Substitutions in a nanobody against an archaeal GINS protein

The target is a GINS subunit domain-containing protein from Candidatus Woesearchaeota, or possibly one domain of it: MTEDDIAKQMKGLIQKYSLPSFKDLDNEFEVGAVETPCSSLLSSVRNKMIERVGYFIKVLDDLLYRPDNSYANMHEVQGFSESERKSLFHLYKKLILLDRTSLELNLLLDEKQDADFIKRLFDVWQDVKPELLELVRKMKHVWENDETQDDTATYFT

The starting binder is a nanobody: QVQLQESGGGSVQPGGSLTLSCAASGYTDDINIMGWFRQAPGKENEGVAAIGILLGATTYADSVKGRFTISRDNAKDTVYLRMNSLKPEDTAIYYCASKELFPRRVGEYDYWGQGTQVTVSS

A model of the two together, with the target as the first chain:
Amino acid sequence: MTEDDIAKQMKGLIQKYSLPSFKDLDNEFEVGAVETPCSSLLSSVRNKMIERVGYFIKVLDDLLYRPDNSYANMHEVQGFSESERKSLFHLYKKLILLDRTSLELNLLLDEKQDADFIKRLFDVWQDVKPELLELVRKMKHVWENDETQDDTATYFT
Amino acid sequence: QVQLQESGGGSVQPGGSLTLSCAASGYTDDINIMGWFRQAPGKENEGVAAIGILLGATTYADSVKGRFTISRDNAKDTVYLRMNSLKPEDTAIYYCASKELFPRRVGEYDYWGQGTQVTVSS
């Protein structure tokens, strides 16, 4: 199924439920890449959107609770203060709630509830994305300040 | 259950500066975003600036970018709007607002302050 086919099928649903435009959904979540819509197009779109949330759940999970998965995680978590790590936990919980709500909807299979969630997720994402960007910038900053000099200096001190 | 109190409004000449503050009280644990809105006479309410309470990410309206700065106290529950290079078109009632991650109405802020007047005139 092509992106143009998805856009055409979505047109009526976007109008019916006052969803964000197809262009906005696709730019943010790549909903035009839905490969094989089942009997419920909005359920497929919702699951595509939640993939982005799931990616950042894994980033936070690895950073906070599985830092031994890699040296990078172990190093990066040390660059956050106790207060900042508490904030990261609250962000993680909020993303988990979004994911588990979508999981619940996978069992209900209700078009209106899917539409309501799509609207809510798109809106929530506009609030959350700047904080996720700040998270990533702080992770980068740990490497920019530390790596070029401290390994040599701290090894002999 | 959240109460928001603005302060710092007043009159200033074009090019001047003001700093607004907003103190949040009550049950503040679920606040996700705090922001500033303004309403000029005869105009709709418009967003000015917002700050994420968790990691401090900021957003600004294009009309104020580079002139206004939103920040928060590290002890939290208070946000500030530092307004520099003020213009007559910045004249408005400025409102503080807060939003939970799951607001009662999609796209809307949950709690609002009483407003503080900012007047920029010769």

Residues are numbered sequentially along each chain, not by an antibody scheme. Every verdict on binding comes from scoring a predicted interface, so structures and outcomes alike are computed, not measured.

The site spans two helical stretches of the target, Glu84 to Leu98 and Lys119 to Leu135. Hydrophobic residues such as Leu91, Leu97 and Val124 lie among charged ones such as Lys94, Arg120, Asp123, Asp127 and Glu131. The nanobody meets them with its three binding loops, CDR1, CDR2 and CDR3. Each computational trial alters the parent sequence, meaning the best design so far, and is judged against it.

Trial 1 makes the substitution E100D in CDR3, where Glu100 has no steady contact with the target. The variant is disfavored by the calculation, and it cannot be placed on the target with confidence. Contacts do not explain this, though a shorter acidic side chain might alter the shape of the loop.

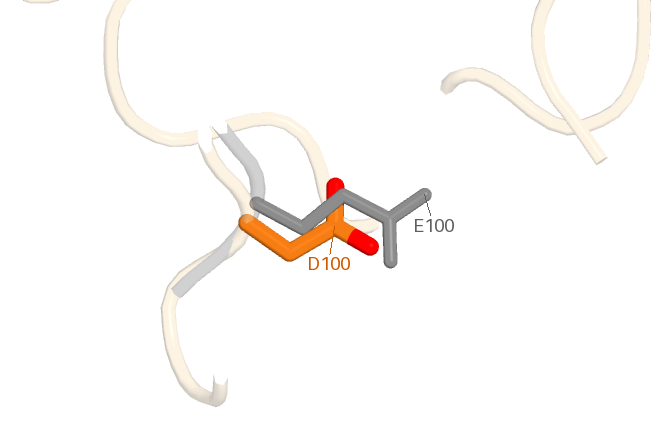
E100D, with the old side chain gray and the new one orange; target residues, blue in the close-ups, are too distant to be drawn here. These views use one predicted model apiece and draw its polar contacts as dashes; the text follows the consensus of the predictions, so the two can differ.

Trial 2 tries V106I in CDR3, at a valine that rests against the target's Arg120 and Asp123. The result is a poorer predicted binder. No reliable model of the complex emerges, so it is only a guess that the extra carbon crowds those residues.

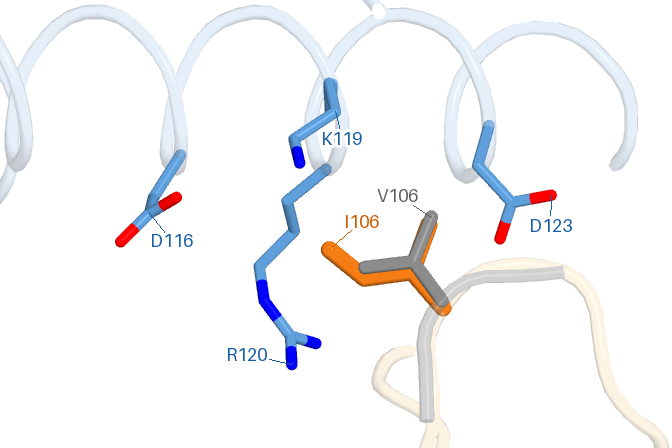
V106I beside the target's Asp116, Lys119, Arg120 and Asp123.

In trial 3, F102L replaces a CDR3 ring that lies against the target's Leu97, Leu98 and Arg120. This is predicted to weaken binding greatly, and the nanobody's placement becomes uncertain. Leucine is also hydrophobic, which suggests that this patch needs the reach or flat face of the ring.

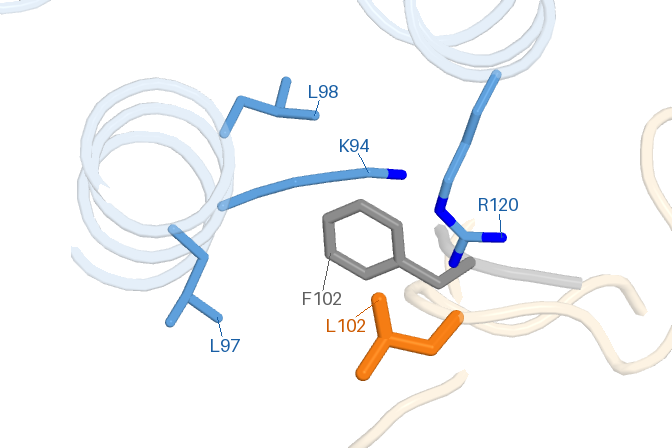
F102L with the target's Lys94, Leu97, Leu98 and Arg120.

Trial 4 moves to CDR2 with L54T. Leu54 touches the target's His90, Leu91 and Lys94 and has backbone hydrogen bonds with Ser87 and Glu131. The calculation favors the substitution, which enters the parent sequence. Thr54 sits against Ser87, Leu88, Leu91 and Glu131, keeping the backbone bond with Glu131. The binder's Leu55 trades packing on the target's Glu131 for Glu84, and its Asn32 loses a hydrogen bond to Lys94. A compact, branched side chain with a hydroxyl may fit this partly polar spot better and let the loop resettle.

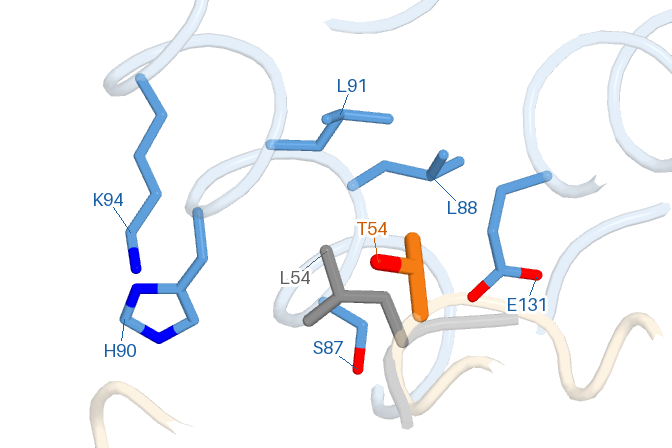
L54T among the target's Ser87, Leu88, His90, Leu91, Lys94 and Glu131.

Trial 5 changes the neighbouring residue with I53M. Ile53 meets the target through a backbone hydrogen bond with Glu131. The variant is superior by the score and becomes the parent sequence. Met53 makes the same bond and nothing new, so the contacts leave the gain unexplained. Its flexible, unbranched side chain may be easier for the loop to accommodate.

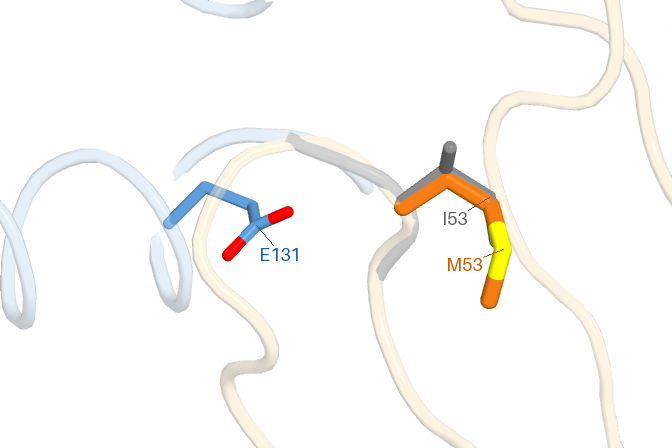
I53M next to the target's Glu131.

Trial 6 is D30E in CDR1, where Asp30 only grazes the target's His90. Predicted binding is essentially unchanged, and the parent sequence keeps aspartate. The longer Glu30 does form a salt bridge with the target's Lys94. Such pairs often yield little at a protein surface, since both partners give up water and freedom of motion, and that may apply here.

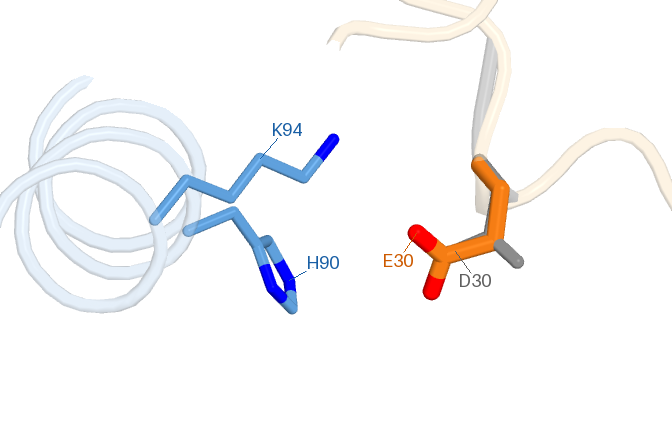
D30E with the target's His90 and Lys94.

Trial 7 combines I33L in CDR1 with L101W in CDR3. Ile33 contacts the target's Asp127, while Leu101 touches Lys94 and Val124. The pair gives a better predicted binder, and both substitutions are carried forward. Leu33 still contacts Asp127, and Trp101 adds Leu91 and Val128 to the old leucine's partners. Elsewhere the binder's Asp29 gains a backbone hydrogen bond with the target's His90, its Thr54 loses a hydrogen bond to Glu131 while keeping the backbone one, and its Leu55 loses contact with Phe80. A broad indole ring bridging both helical stretches is a plausible reason for the gain, but neither substitution is tested alone.

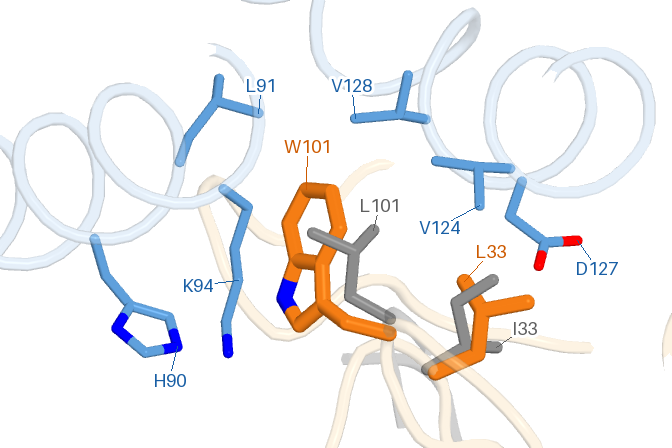
L101W and I33L with the target's His90, Leu91, Lys94, Val124, Asp127 and Val128.

Trial 8 pairs D29F in CDR1 with T54A in CDR2. Asp29 has its backbone bond with the target's His90, and Thr54 lies against Ser87, Leu88, Leu91 and Glu131. The calculation strongly disfavors the combination. Phe29 leans on His90 without the hydrogen bond, and Ala54 retains only Glu131 as a partner. The binder's Thr59 picks up the target's Pro130, while its Phe102 loses a contact with Val124. Either the missing bond or the reduced packing could be responsible, and this trial cannot separate them.

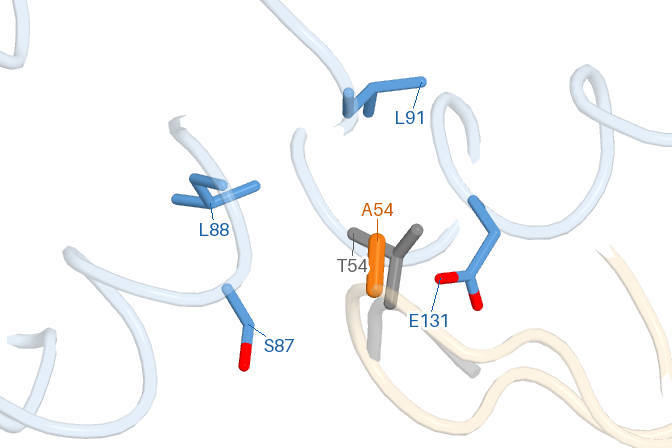
T54A with the target's Ser87, Leu88, Leu91 and Glu131.

Trial 9 makes K99R in CDR3, where Lys99 forms salt bridges with the target's Asp123 and Asp127. The variant is far inferior by the score. Arg99 keeps both bridges, but the binder's Leu33 comes away from Asp127 and its Phe102 from Lys94. Positive charge alone seems insufficient, perhaps because a bulkier end group disturbs the surrounding fit.

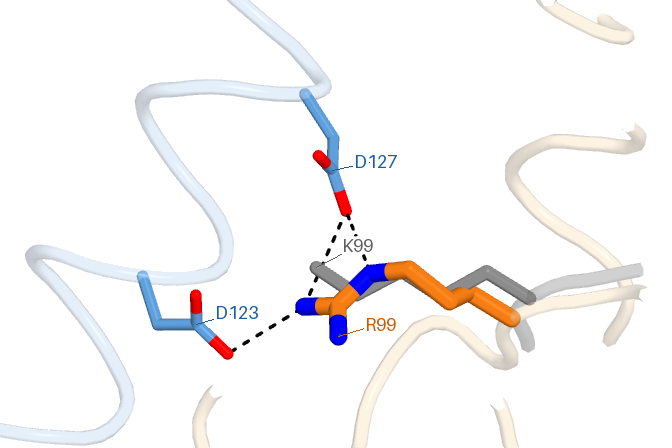
K99R facing the target's Asp123 and Asp127.

Trial 10 introduces G52R and W101D together. Gly52 in CDR2 just brushes the target's Glu131, and Trp101 covers Leu91, Lys94, Val124 and Val128. The variant is a much poorer predicted binder, with no dependable bound arrangement. A small acid probably cannot stand in for the ring on a largely hydrophobic patch, and arginine may not fit where glycine was, but their shares of the loss are unknown.

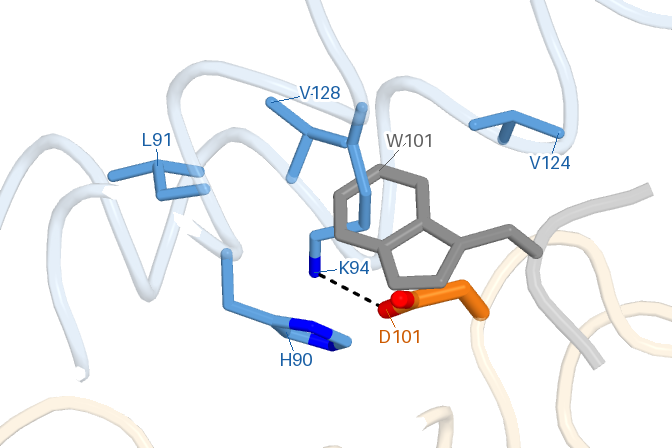
W101D with the target's His90, Leu91, Lys94, Val124 and Val128.

In trial 11, P103L replaces a CDR3 proline whose backbone hydrogen-bonds to the target's Arg120. Predicted binding weakens sharply, and the modelled complex is too uncertain to read for contacts. Proline restricts the backbone, so it may hold the adjacent Trp101 and Phe102 in position.

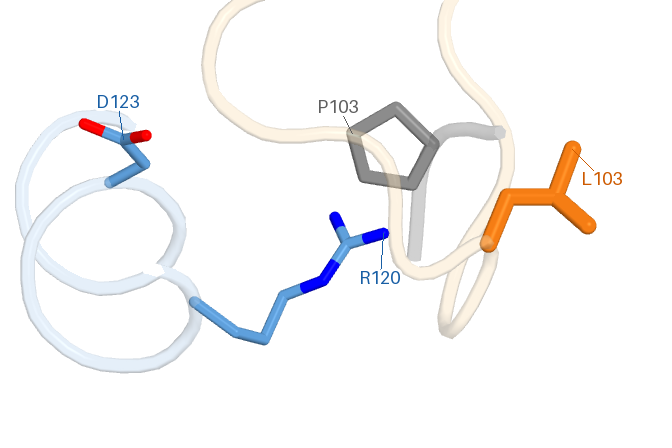
P103L near the target's Arg120 and Asp123.

Trial 12 applies T54A alone, shortening the side chain that meets the target's Ser87, Leu88, Leu91 and Glu131. It is disfavored by the calculation. Ala54 has backbone hydrogen bonds with Ser87 and Glu131 but packs only against Glu131. The binder's Asp29 also loses its bond with His90, and its Trp101 loses Val124. Alanine appears too small to reach the target's leucines. The milder loss than in trial 8 suggests that D29F adds to the damage there.

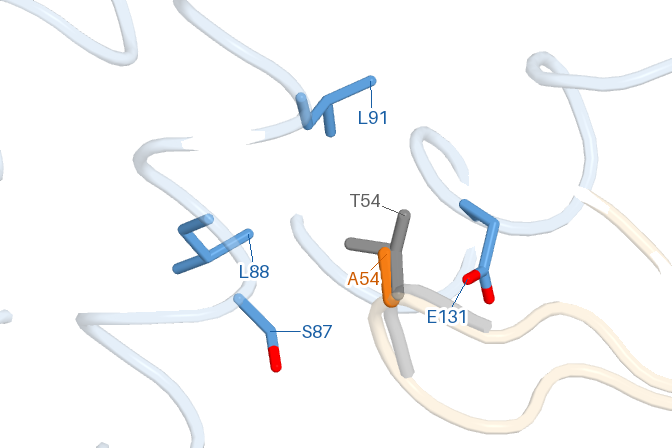
T54A beside the target's Ser87, Leu88, Leu91 and Glu131.

Trial 13 tests G107Q in CDR3, where Gly107 makes a backbone hydrogen bond with the target's Asp123. By the score, the variant is inferior. Gln107 keeps that bond but adds no contact, and the binder's Asp29 loses its bond with His90. Glycine may allow a backbone shape that glutamine adopts less easily, though the local contacts do not show a cause.

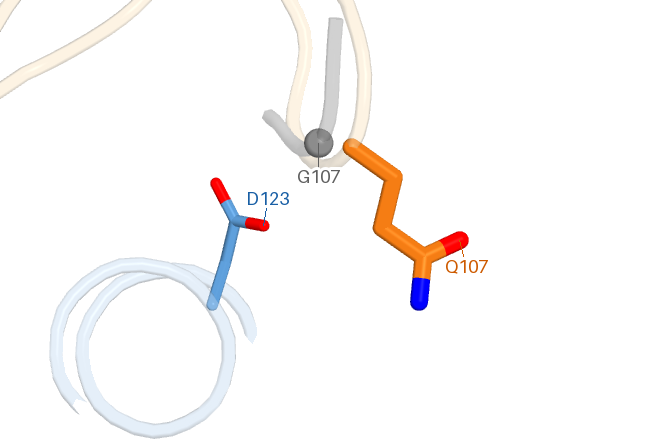
G107Q next to the target's Asp123.

Trial 14 is K99Y, at the lysine paired with the target's Asp123 and Asp127. The calculation disfavors it heavily and finds no convincing placement for the nanobody. Tyrosine is bulky and uncharged, so it cannot make salt bridges. Together with K99R, this suggests that the position needs both the charge and the slim shape of lysine.

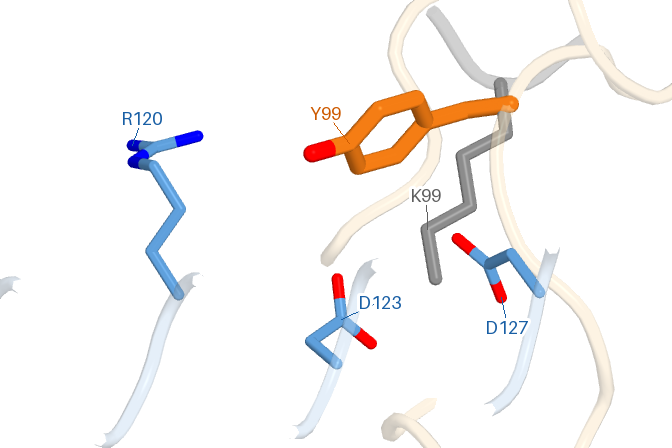
K99Y laid onto the earlier design's pose, with the target's Arg120, Asp123 and Asp127.

Trial 15 restores the starting residue with T54L, replacing the threonine that contacts the target's Ser87, Leu88, Leu91 and Glu131. The reversal is predicted to weaken binding. Leu54 has backbone bonds with Ser87 and Glu131 and touches all the same residues except Leu88, while the binder's Phe102 loses Val124. Both the smaller alanine and the larger leucine miss Leu88 and fare worse, so threonine's shape, and perhaps its hydroxyl, seems to suit this spot.

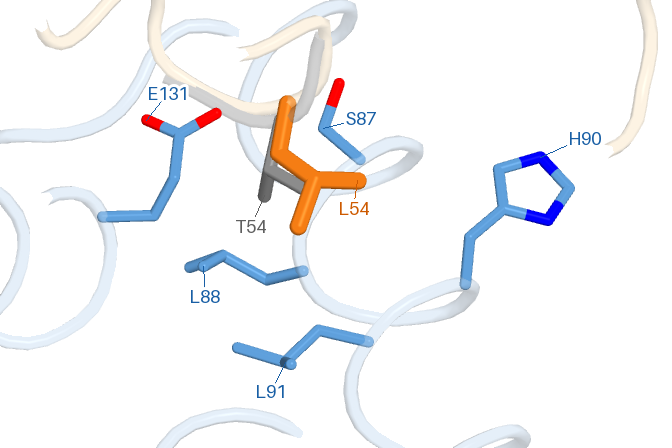
T54L among the target's Ser87, Leu88, His90, Leu91 and Glu131.

Trial 16 makes W101E, replacing the ring that spans the target's Leu91, Lys94, Val124 and Val128. The result is a far poorer predicted binder. Glu101 touches only Lys94. In CDR1, Asn32 regains its hydrogen bond to Lys94, but Asp29 loses its bond with His90, Leu33 leaves Asp127, and Asp30 loses the salt bridge with Lys94 that it has in the current parent sequence. An acid beside the target's lysine apparently cannot make up for the lost hydrophobic packing.

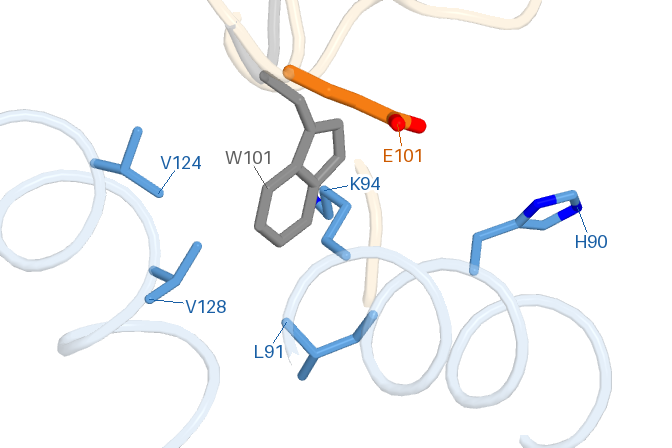
W101E with the target's His90, Leu91, Lys94, Val124 and Val128.

The best design is the one from trial 7, carrying I33L, I53M, L54T and L101W. It is a far better predicted binder than the starting nanobody, and its interface is modelled with confidence.

Its sequence is: QVQLQESGGGSVQPGGSLTLSCAASGYTDDINLMGWFRQAPGKENEGVAAIGMTLGATTYADSVKGRFTISRDNAKDTVYLRMNSLKPEDTAIYYCASKEWFPRRVGEYDYWGQGTQVTVSS

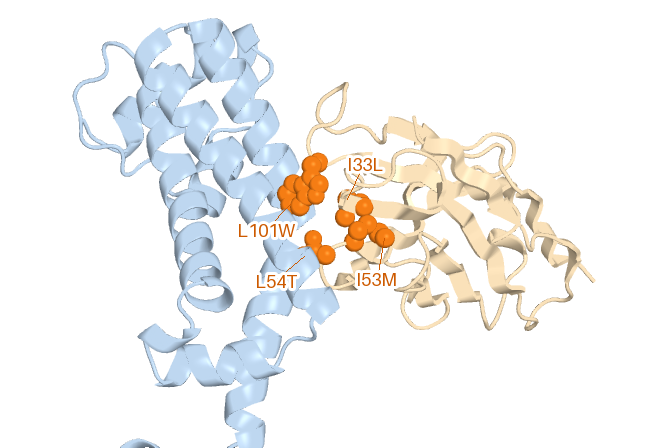
The whole final complex, with the target pale blue, the binder pale orange and the side chains that differ from the start as orange spheres.

Against this target, the predictions favor a CDR3 that lays large aromatic side chains on the hydrophobic surface of the helices. The binder's Trp101 covers the target's Leu91, Lys94, Val124 and Val128, and its Phe102 extends that cover to Leu97, Leu98 and Arg120. They also favor lysine at binder position 99, pairing with the target's Asp123 and Asp127, and the retention of Glu100, Pro103, Val106 and Gly107, which may preserve the loop's shape and close fit.

In CDR2, the preferred design makes backbone hydrogen bonds with the target's Glu131, has methionine at 53, and sets a compact threonine at 54 against the target's Ser87, Leu88 and Leu91. In CDR1, either acid serves at position 30. The predictions argue against shrinking the aromatic residues, placing an acid at 101, using alanine or leucine at 54, or adding bulk at 99, 106 or 107. Even conservative substitutions in CDR3 deserve caution, since matching the charge or hydrophobicity of a residue there is not enough to preserve predicted binding.